# Shaping an antibody against a cubilin CUB domain

The target is a CUB domain of human cubilin, a receptor involved in intestinal vitamin B12 uptake and protein reabsorption in the kidney. The site considered here is made almost entirely of loops, where aromatic, polar and charged side chains lie close together.

Target sequence: CGGVFNFSSGIITSPAYSYADYPNDMHCLYTITVSDDKVIELKFSDFDVVPSTSCSHDYLAIYDGANTSDPLLGKFCGSKRPPNVKSSNNSMLLVFKTDSFQTAKGWKMSFRQT

The binder is an antibody Fv, the paired variable domains of a heavy chain (HC) and a light chain (LC).

Starting sequences: VH: EVQLVQSGAEVKKPGSSVKVSCKASGGTYRYLYSSWVRQAPGQGLEWMGGINTHSGKANYAQKFQGRVTITADESTSTAYMELSSLRSEDTAVYYCAREFRIGGTRTASWGQGTLVTVSS VL: NFMLTQPHSVSESPGKTVTISCTRSSGDEDFVSGYWYQQRPGSAPTTVIYRDDKRPSGVPDRFSGSIDSSSNSASLTISGLKTEDEADYYCQSADYPNKVQVFGGGTKLTVL

In silico complex, binder last:
């Protein structure tokens, strides 16, 4: 799971999105890189990730840069669609982690350079 | 509409085992989760365990750990619950409860229940 | 482990609104997700709310669920009560440390 996305725009979904729930025990890393002088905007069309206190079990975390040491733009779980997320530079890292217990529909998002 | 049909009522002796089946039918769907819940006469609902049918991972209530085994066979659309070392207090109606995805729509169904009577 | 506490019974008149509470005892996790089931006398249960506020296909929109983390509780609200809503109602939530599900004791709803 995961991938490297060196495109000006695209669509990314969680594993098995729409035809099954996302699998247990996933640790998926999605790196997005756009043109040097552009930033990245994410827009969610669907989001359903098992809720937990502080999203401590299943979550989608979004970092402003290519590493988990870069600033956290947001960490999301639950069934409410996240707001649009915008990077400060030309790269972004998404980390989708799931535990061994419950699953849900997953997520679908688009990205574009701006 | 997804229909869940469980195996028939059983009368068992103490110390024996029972295996209840739960078959799903009714169109094209994707399994999400399957649970087993029992209800003793005059009592509330009690969760026994469940299985993620895609991953095959099962979890069990502590009370039943070691006595219950939950499995699923996606090729036959059937989930199973086996309870061993039966006692009189295991007399109950046993329900399967399953969640499905049909296209983009989540649905949830319960089987009709299976009465298991444990008596000498 | 934690417990889910429901009122033993509630009653209300047809056409009115009732709210059934489900309070989680203190523990390692807050109440962040829950299910609600309806069981009419002599029948199998049916799911009316899953994953906090979602309705399965076929459940009327007069059934709604909510979570209140400040009171560590979930609620099932039934508006426009009908006599067919008379049933036992059970909440369920996950015990994440133990990876199990916990049921509330049930609430008998009487529609007078």
């Amino acid at each position: 799971c995961g991938g490297v996305f060196n495109f000006s725009s695209g669509i990314i979904t969680s594993p098995a999105y729409s035809y099954a729930d996302y699998p247990n025990d996933m640790h998926c890393l999605y790196t997005i890189t756009v043109s040097d002088d552009k930033v990245i905007e994410l827009k969610f069309s669907d989001f359903d990730v098992v809720p937990s206190t502080s999203c401590s079990h299943d979550y989608l975390a979004i970092y402003d840069g290519a590493n988990t040491s870069d600033p956290l733009l947001g960490k999301f779980c639950g069934s409410k669609r996240p707001p649009n997320v915008k990077s400060s530079n030309n790269s972004m890292l998404l980390v989708f982690k799931t535990d061994s217990f419950q699953t849900a529909k997953g997520w679908k998002m688009s990205f574009r350079q701006t | 509409e997804v229909q869940l049909v469980q195996s028939g009522a059983e009368v068992k002796k103490p110390g024996s085992s029972v295996k209840v089946s739960c078959k799903a039918s009714g169109g094209t769907y994707r399994y999400l989760y399957s649970s087993w819940v029992r209800q003793a006469p005059g009592q509330g609902l009690e969760w026994m365990g469940g299985i993620n049918t895609h991953s095959g991972k099962a979890n069990y209530a502590q009370k039943f750990q070691g006595r219950v085994t939950i499995t699923a066979d996606e090729s036959t659309s059937t989930a199973y619950m086996e309870l061993s070392s039966l006692r009189s207090e295991d007399t109950a109606v046993y329900y399967c409860a399953r969640e499905f995805r049909i296209g983009g729509t989540r649905t949830a169904s319960w089987g009709q229940g299976t009465l298991v009577t444990v008596s000498s | 482990n934690f417990m889910l506490t429901q009122p033993h019974s509630v009653s209300e008149s047809p056409g009115k609104t009732v709210t059934i509470s489900c309070t989680r005892s203190s523990g390692d996790e807050d109440f962040v997700s829950g299910y609600w089931y309806q069981q009419r006398p002599g029948s199998a249960p049916t799911t009316v709310i899953y994953r906090d506020d979602k309705r399965p296909s076929g459940v009327p929109d007069r059934f709604s669920g909510s979570i209140d983390s400040s009171s560590n509780s979930a609620s099932l609200t039934i508006s426009g009560l009908k006599t067919e809503d008379e049933a036992d109602y059970y909440c369920q939530s996950a015990d994440y440390p133990n990876k199990v599900q916990v049921f509330g004791g049930g609430t008998k709803l009487t529609v007078l």

All structures and binding effects described here are predicted by computation, and none has been measured at the bench. Numbering runs sequentially along each chain and follows no antibody scheme. Each step mutates the parent, meaning the best design so far.

## CDR-H2 and the CDR-H3 and CDR-L1 loops

Step 1 makes HC K57N in CDR-H2, and predicted affinity falls. A long, positively charged side chain becomes a short, neutral amide. Neither this variant nor the starting design can be placed reliably on the target, so contacts cannot explain the difference. The lysine stays.

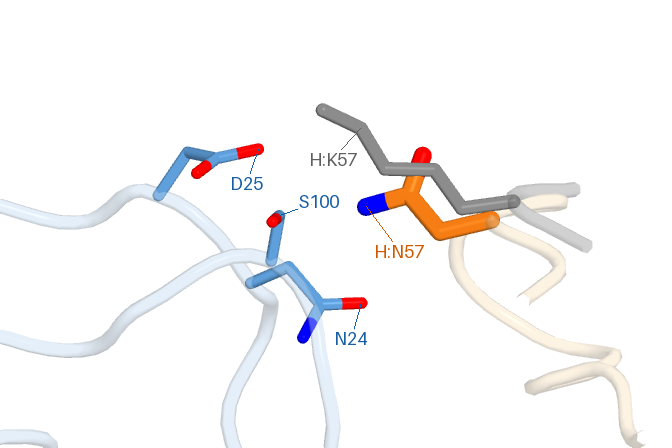
HC K57N near target N24, D25 and S100, with the old side chain in gray, the new one in orange and target residues in blue. Dashes in these pictures mark polar contacts in a single prediction; the description keeps to bonds found in a majority of the models.

Step 2 combines HC G103N + LC S33Y, and the pair outperforms the parent in silico by a wide margin. The antibody now adopts a credible pose. LC Y33, in CDR-L1, rests against target V50, P51 and Q102, while HC N103, in CDR-H3, makes no lasting contact.

An aromatic ring can cover the nonpolar faces of valine and proline in a way serine cannot, which makes the tyrosine an appealing explanation. However, replacing a glycine can also restrict a loop's shape without touching the target, and neither mutation is tested alone. Both are carried forward.

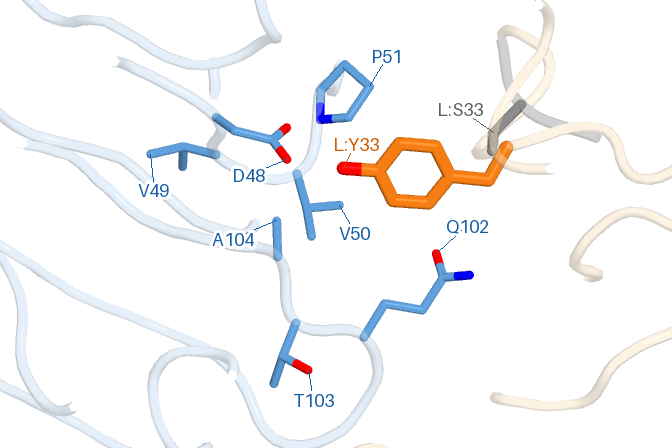
LC S33Y near target V50, P51 and Q102, with the old binder superimposed on the new pose.

With HC N52T in step 3, predicted affinity is essentially unchanged. HC N52 hydrogen-bonds to target T103, whereas threonine simply packs against it. Elsewhere, LC D30 and V32 gain packing with target S52 and P51, while LC E29 loses its hydrogen bond to target H57 and LC Y96 its packing against target D99. The gains and losses may cancel, and the parent keeps its asparagine.

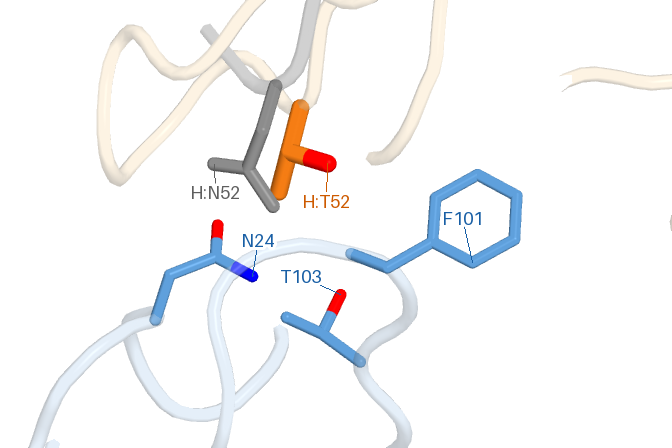
HC N52T beside target N24, F101 and T103.

## CDR-L3 and the surface around target H57 and F101

Step 4 introduces LC Y96L, and the predicted effect is positive. The tyrosine lies against target H57, D99, F101 and Q102 and hydrogen-bonds to D99. Leucine gives up D99, keeps the other partners and reaches target V50 and S52. LC R51 also gains a hydrogen bond to target Q102, although LC E29 loses its bond to target H57 and LC A94 its packing against target F101.

A compact, branched hydrocarbon seems to fit this patch better than a long phenol. Losing a hydrogen bond need not be costly, since exposed polar groups can bond to water instead. The leucine joins the parent.

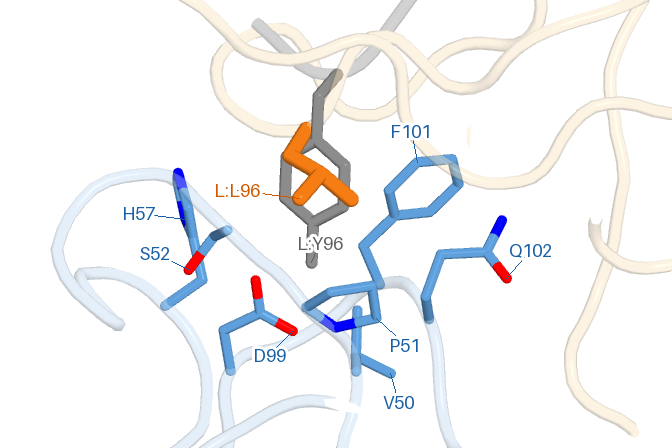
LC Y96L among target V50, S52, H57, D99, F101 and Q102.

HC Y33G + LC P97S, in step 5, leaves predicted affinity about where it was. HC Y33 only grazes target F101, and glycine makes no steady contact. LC P97 sits against target H57, which serine scarcely reaches. LC Y33 loses its packing with target Q102, but new contacts appear, including HC H54 against target A20 and a hydrogen bond from HC N52 to the target F101 backbone. These may compensate for the smaller side chains. Neither mutation is kept.

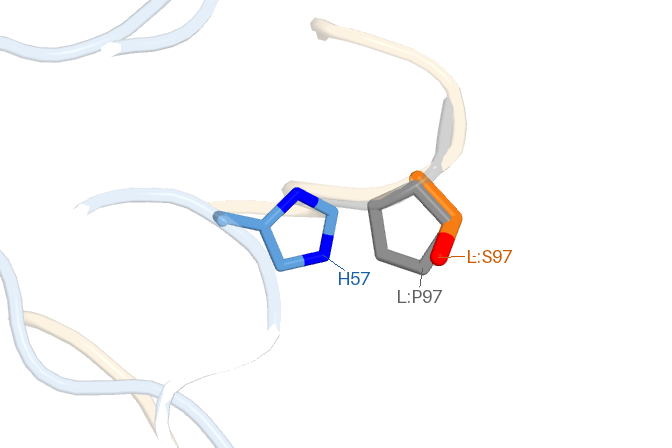
LC P97S next to target H57.

Step 6 tries LC K99W, and predicted affinity falls sharply. The parent's lysine hydrogen-bonds to target S100 and lies along target F101, a role suited to a flexible hydrocarbon stem with a charged tip. Tryptophan leaves no reliable pose, perhaps because its rigid rings cannot fit the same space. It is discarded.

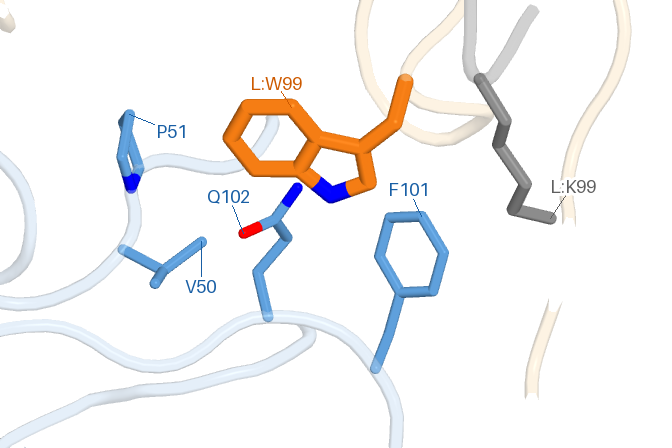
LC K99W with target V50, P51, F101 and Q102, the old binder overlaid on the new pose.

At the same position, step 7 makes LC K99D, which underperforms badly in silico. Again no dependable pose emerges. Aspartate is short and negative, and cannot donate a hydrogen bond as lysine does. Since both a large and a small replacement fare poorly, bulk alone is an unlikely explanation. Target S100 and F101 more plausibly favor lysine's combination of reach, flexibility and a positive tip, and LC K99 stays.

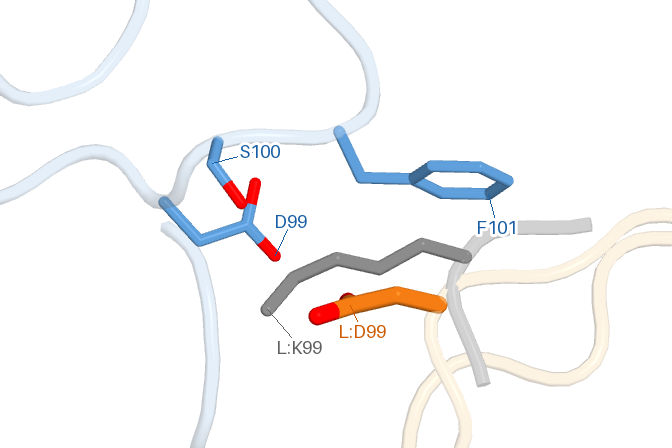
LC K99D beside target D99, S100 and F101.

## Polar contacts across both chains

In step 8, HC G104S has a neutral predicted effect. This CDR-H3 glycine only brushes target S18 and K105, and serine finds no steady partner. LC D28 and E29 gain hydrogen bonds to target T53, while HC R101 loses its packing against target K105. The position appears peripheral, and the parent is unchanged.

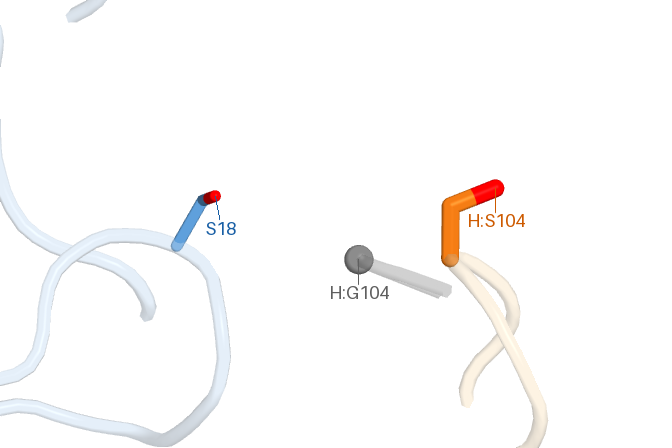
HC G104S near target S18.

Step 9 pairs LC D28Y + LC R51Y, with a strongly negative predicted effect. In the parent, LC D28 hardly reaches target T53, but LC R51, in CDR-L2, hydrogen-bonds to target Q102 and the T103 backbone. The variant cannot be placed with confidence. Tyrosine lacks arginine's fan of hydrogen-bond donors, which could account for the loss, although the pair does not separate the two positions. Both mutations are dropped.

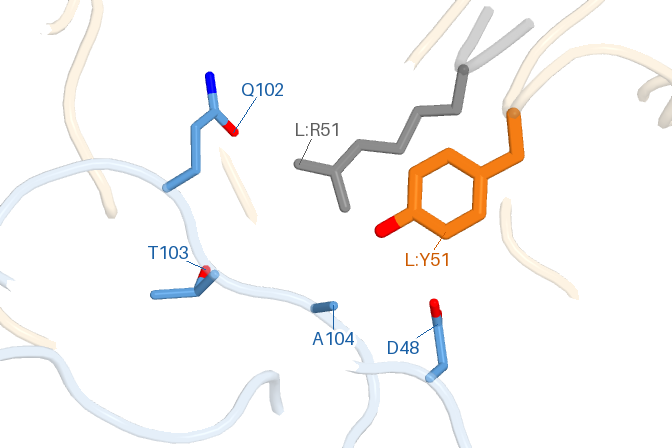
LC R51Y among target D48, Q102, T103 and A104.

HC K57H + LC D30H follows in step 10 and underperforms in silico. HC K57 packs against target N24 and forms a salt bridge with target D25. Histidine keeps the packing but offers D25 only a hydrogen bond. Meanwhile, LC H30 barely meets target T53, to which LC D30 hydrogen-bonds, though LC D28 and E29 pick up bonds there.

Histidine is mostly uncharged at neutral pH, so this result and step 1 both fit a preference for a long, positive side chain at HC 57. The light-chain mutation may share the blame, and neither is retained.

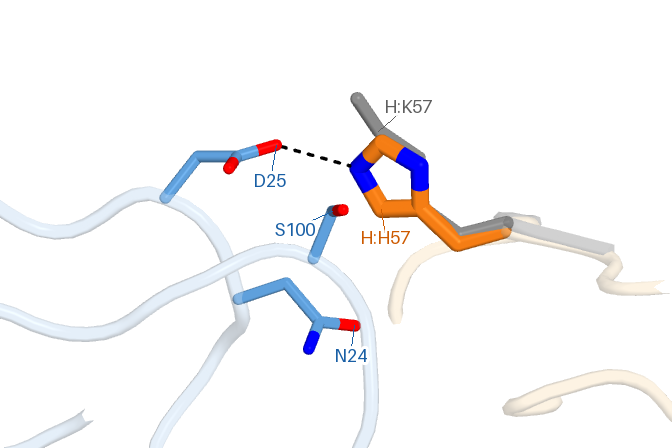
HC K57H near target N24, D25 and S100.

## CDR-H1 and the flanks of CDR-L3

Step 11 makes HC Y31F, and predicted affinity rises. Neither residue holds a steady contact with the target, so direct interactions do not explain the gain. The differences lie nearby: HC N52 and N59 gain hydrogen bonds to the backbones of target F101 and S100, and HC H54 settles against target A20, while HC R101 loses its packing with target K105. Removing the hydroxyl may alter how CDR-H1 sits and let CDR-H2 fit more closely. This design becomes the parent.

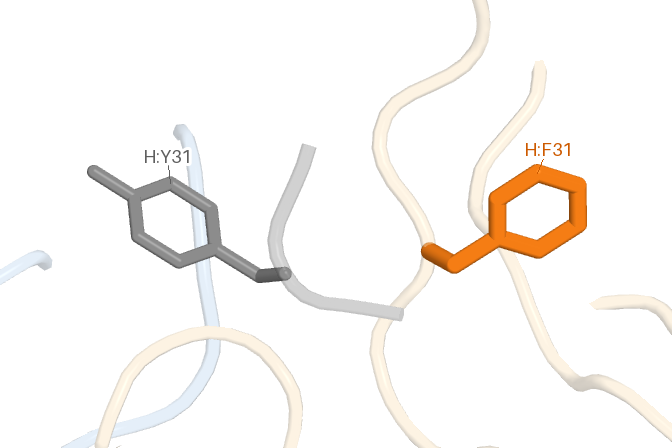
HC Y31F with the old binder overlaid on the new pose and no target residue close enough to draw.

LC A94N, in step 12, performs about as well as the parent in silico. Alanine touches target Q102, and asparagine adds a hydrogen bond to it along with packing against target F101. CDR-H2 also changes partners: HC N52 loses its bond to target T103, and HC H54 shifts from target A20 to D21 and Y22. A richer local contact may be offset elsewhere, and the alanine stays.

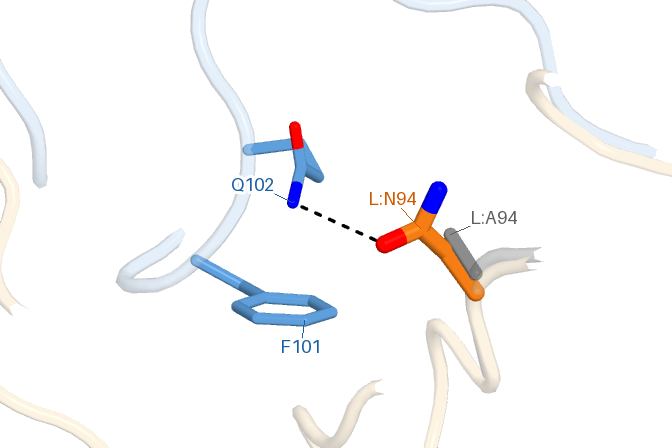
LC A94N beside target F101 and Q102.

Step 13 tests LC V100M, and predicted affinity falls steeply. The valine only skims target F101, yet methionine leaves the antibody without a trustworthy pose. So slight a contact does not explain the loss. One possibility is that the short, branched valine supports the shape of CDR-L3, and it remains in the parent.

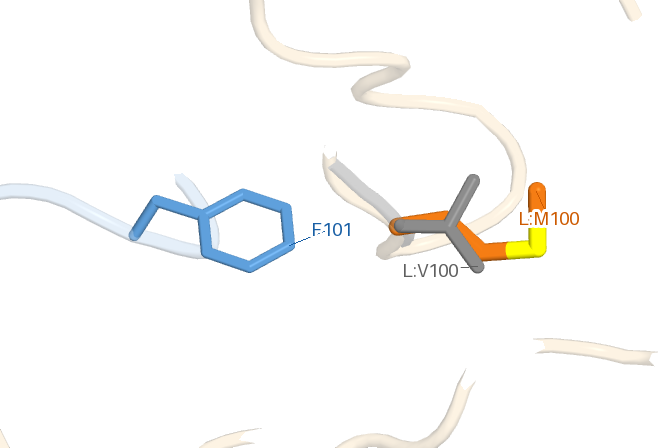
LC V100M near target F101, with the old binder superimposed on the new pose.

## CDR-H2 and the loops bearing target A20 and T103

For step 14, the mutations are HC N52W + LC P97N, and the predicted effect is large and negative. In this parent, HC N52 hydrogen-bonds to target N24, T103 and the F101 backbone, while LC P97 rests on target H57. The variant has no well-defined pose. Tryptophan may crowd a small polar site, and losing proline may loosen CDR-L3, but the effects cannot be separated. The pair is set aside.

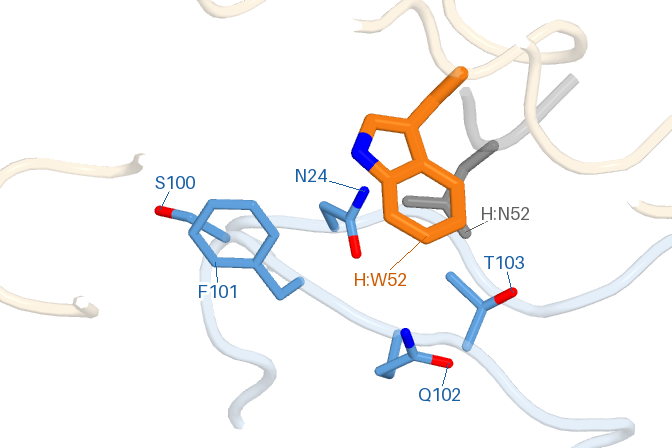
HC N52W among target N24, S100, F101, Q102 and T103.

Step 15 brings in HC H54K, which greatly underperforms the parent in silico. The histidine ring lies against target A16 and A20, whereas lysine finds no stable contact. HC R30 and N52 lose their bonds to the backbones of target Y19 and F101, and HC L32 leaves target A20. New contacts from HC R101 and LC E29 apparently do not compensate. The alanine methyl groups probably suit a flat ring better than a flexible, charged chain, and histidine is retained.

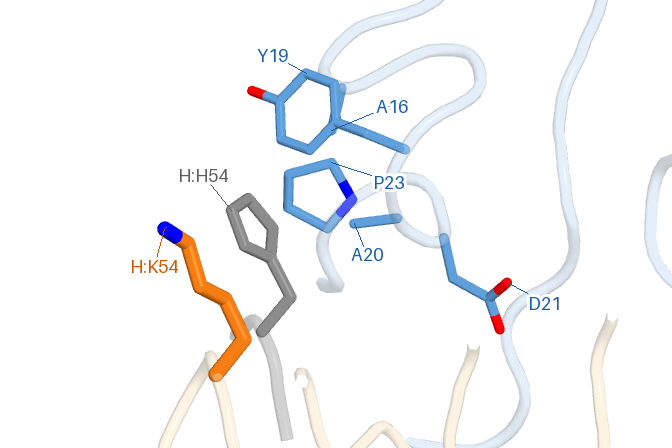
HC H54K near target A16, Y19, A20, D21 and P23.

With HC N52L + LC E29Q in step 16, predicted affinity falls a long way. Leucine resembles asparagine in shape, but its side chain cannot hydrogen-bond, and the polar network at HC 52 gives way to packing against target F101. LC Q29 packs against target T53, which the glutamate only grazes. HC R30 and L32 also lose contacts with target Y19 and A20, despite gains by HC R101 and LC D30.

Together with steps 3 and 14, this suggests that HC 52 suits a small polar residue, though both hydrophobic replacements come with a second mutation. The parent stands.

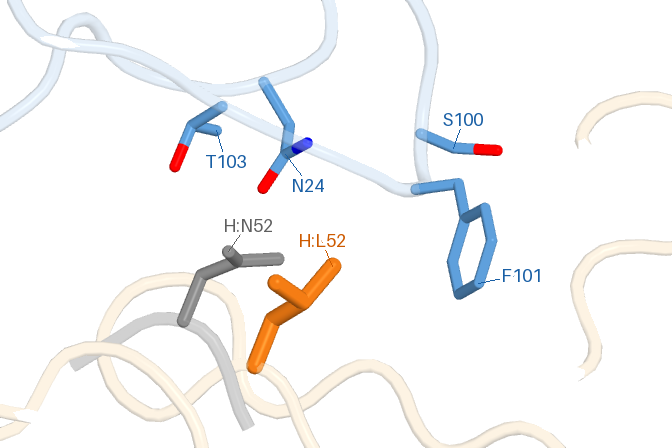
HC N52L beside target N24, S100, F101 and T103.

## The interface as a whole

The best design is the one made in step 11, carrying HC Y31F + HC G103N + LC S33Y + LC Y96L. It far outperforms the starting design in silico, and its interface is predicted with moderate confidence.

Final sequences: VH: EVQLVQSGAEVKKPGSSVKVSCKASGGTYRFLYSSWVRQAPGQGLEWMGGINTHSGKANYAQKFQGRVTITADESTSTAYMELSSLRSEDTAVYYCAREFRINGTRTASWGQGTLVTVSS VL: NFMLTQPHSVSESPGKTVTISCTRSSGDEDFVYGYWYQQRPGSAPTTVIYRDDKRPSGVPDRFSGSIDSSSNSASLTISGLKTEDEADYYCQSADLPNKVQVFGGGTKLTVL

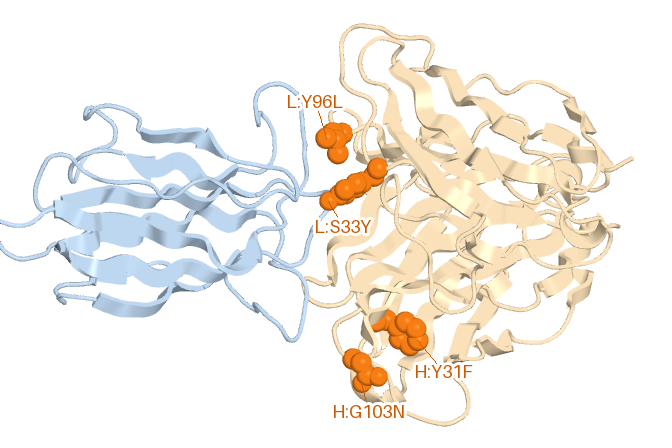
The whole final complex, with the target in pale blue, the binder in pale orange and side chains that differ from the start as orange spheres.

On the light chain, the predictions favor nonpolar cover for the surface formed by target V50, P51, F101 and Q102. Leucine is preferred to tyrosine at LC 96, and an aromatic ring appears to suit LC 33, although its benefit is seen only alongside HC G103N. Long, positive hydrogen-bond donors border this patch, with LC K99 at target S100 and, on less direct evidence, LC R51 at target Q102 and T103.

On the heavy chain, they favor a small polar residue at HC 52, histidine at HC 54 against target A16 and A20, lysine at HC 57 near target N24 and D25, and phenylalanine at HC 31 behind the interface. The final model also places HC R30 and L32 along target Y19 to D21 and has HC R101 and R106 forming salt bridges with target D21, though no step tests these positions.

The predictions argue against tryptophan or aspartate at LC 99, lysine at HC 54, methionine at LC 100 and probably hydrophobic side chains at HC 52. They also favor judging each mutation across the whole interface, because an added hydrogen bond may bring no gain, while a residue with little or no target contact can still change predicted affinity.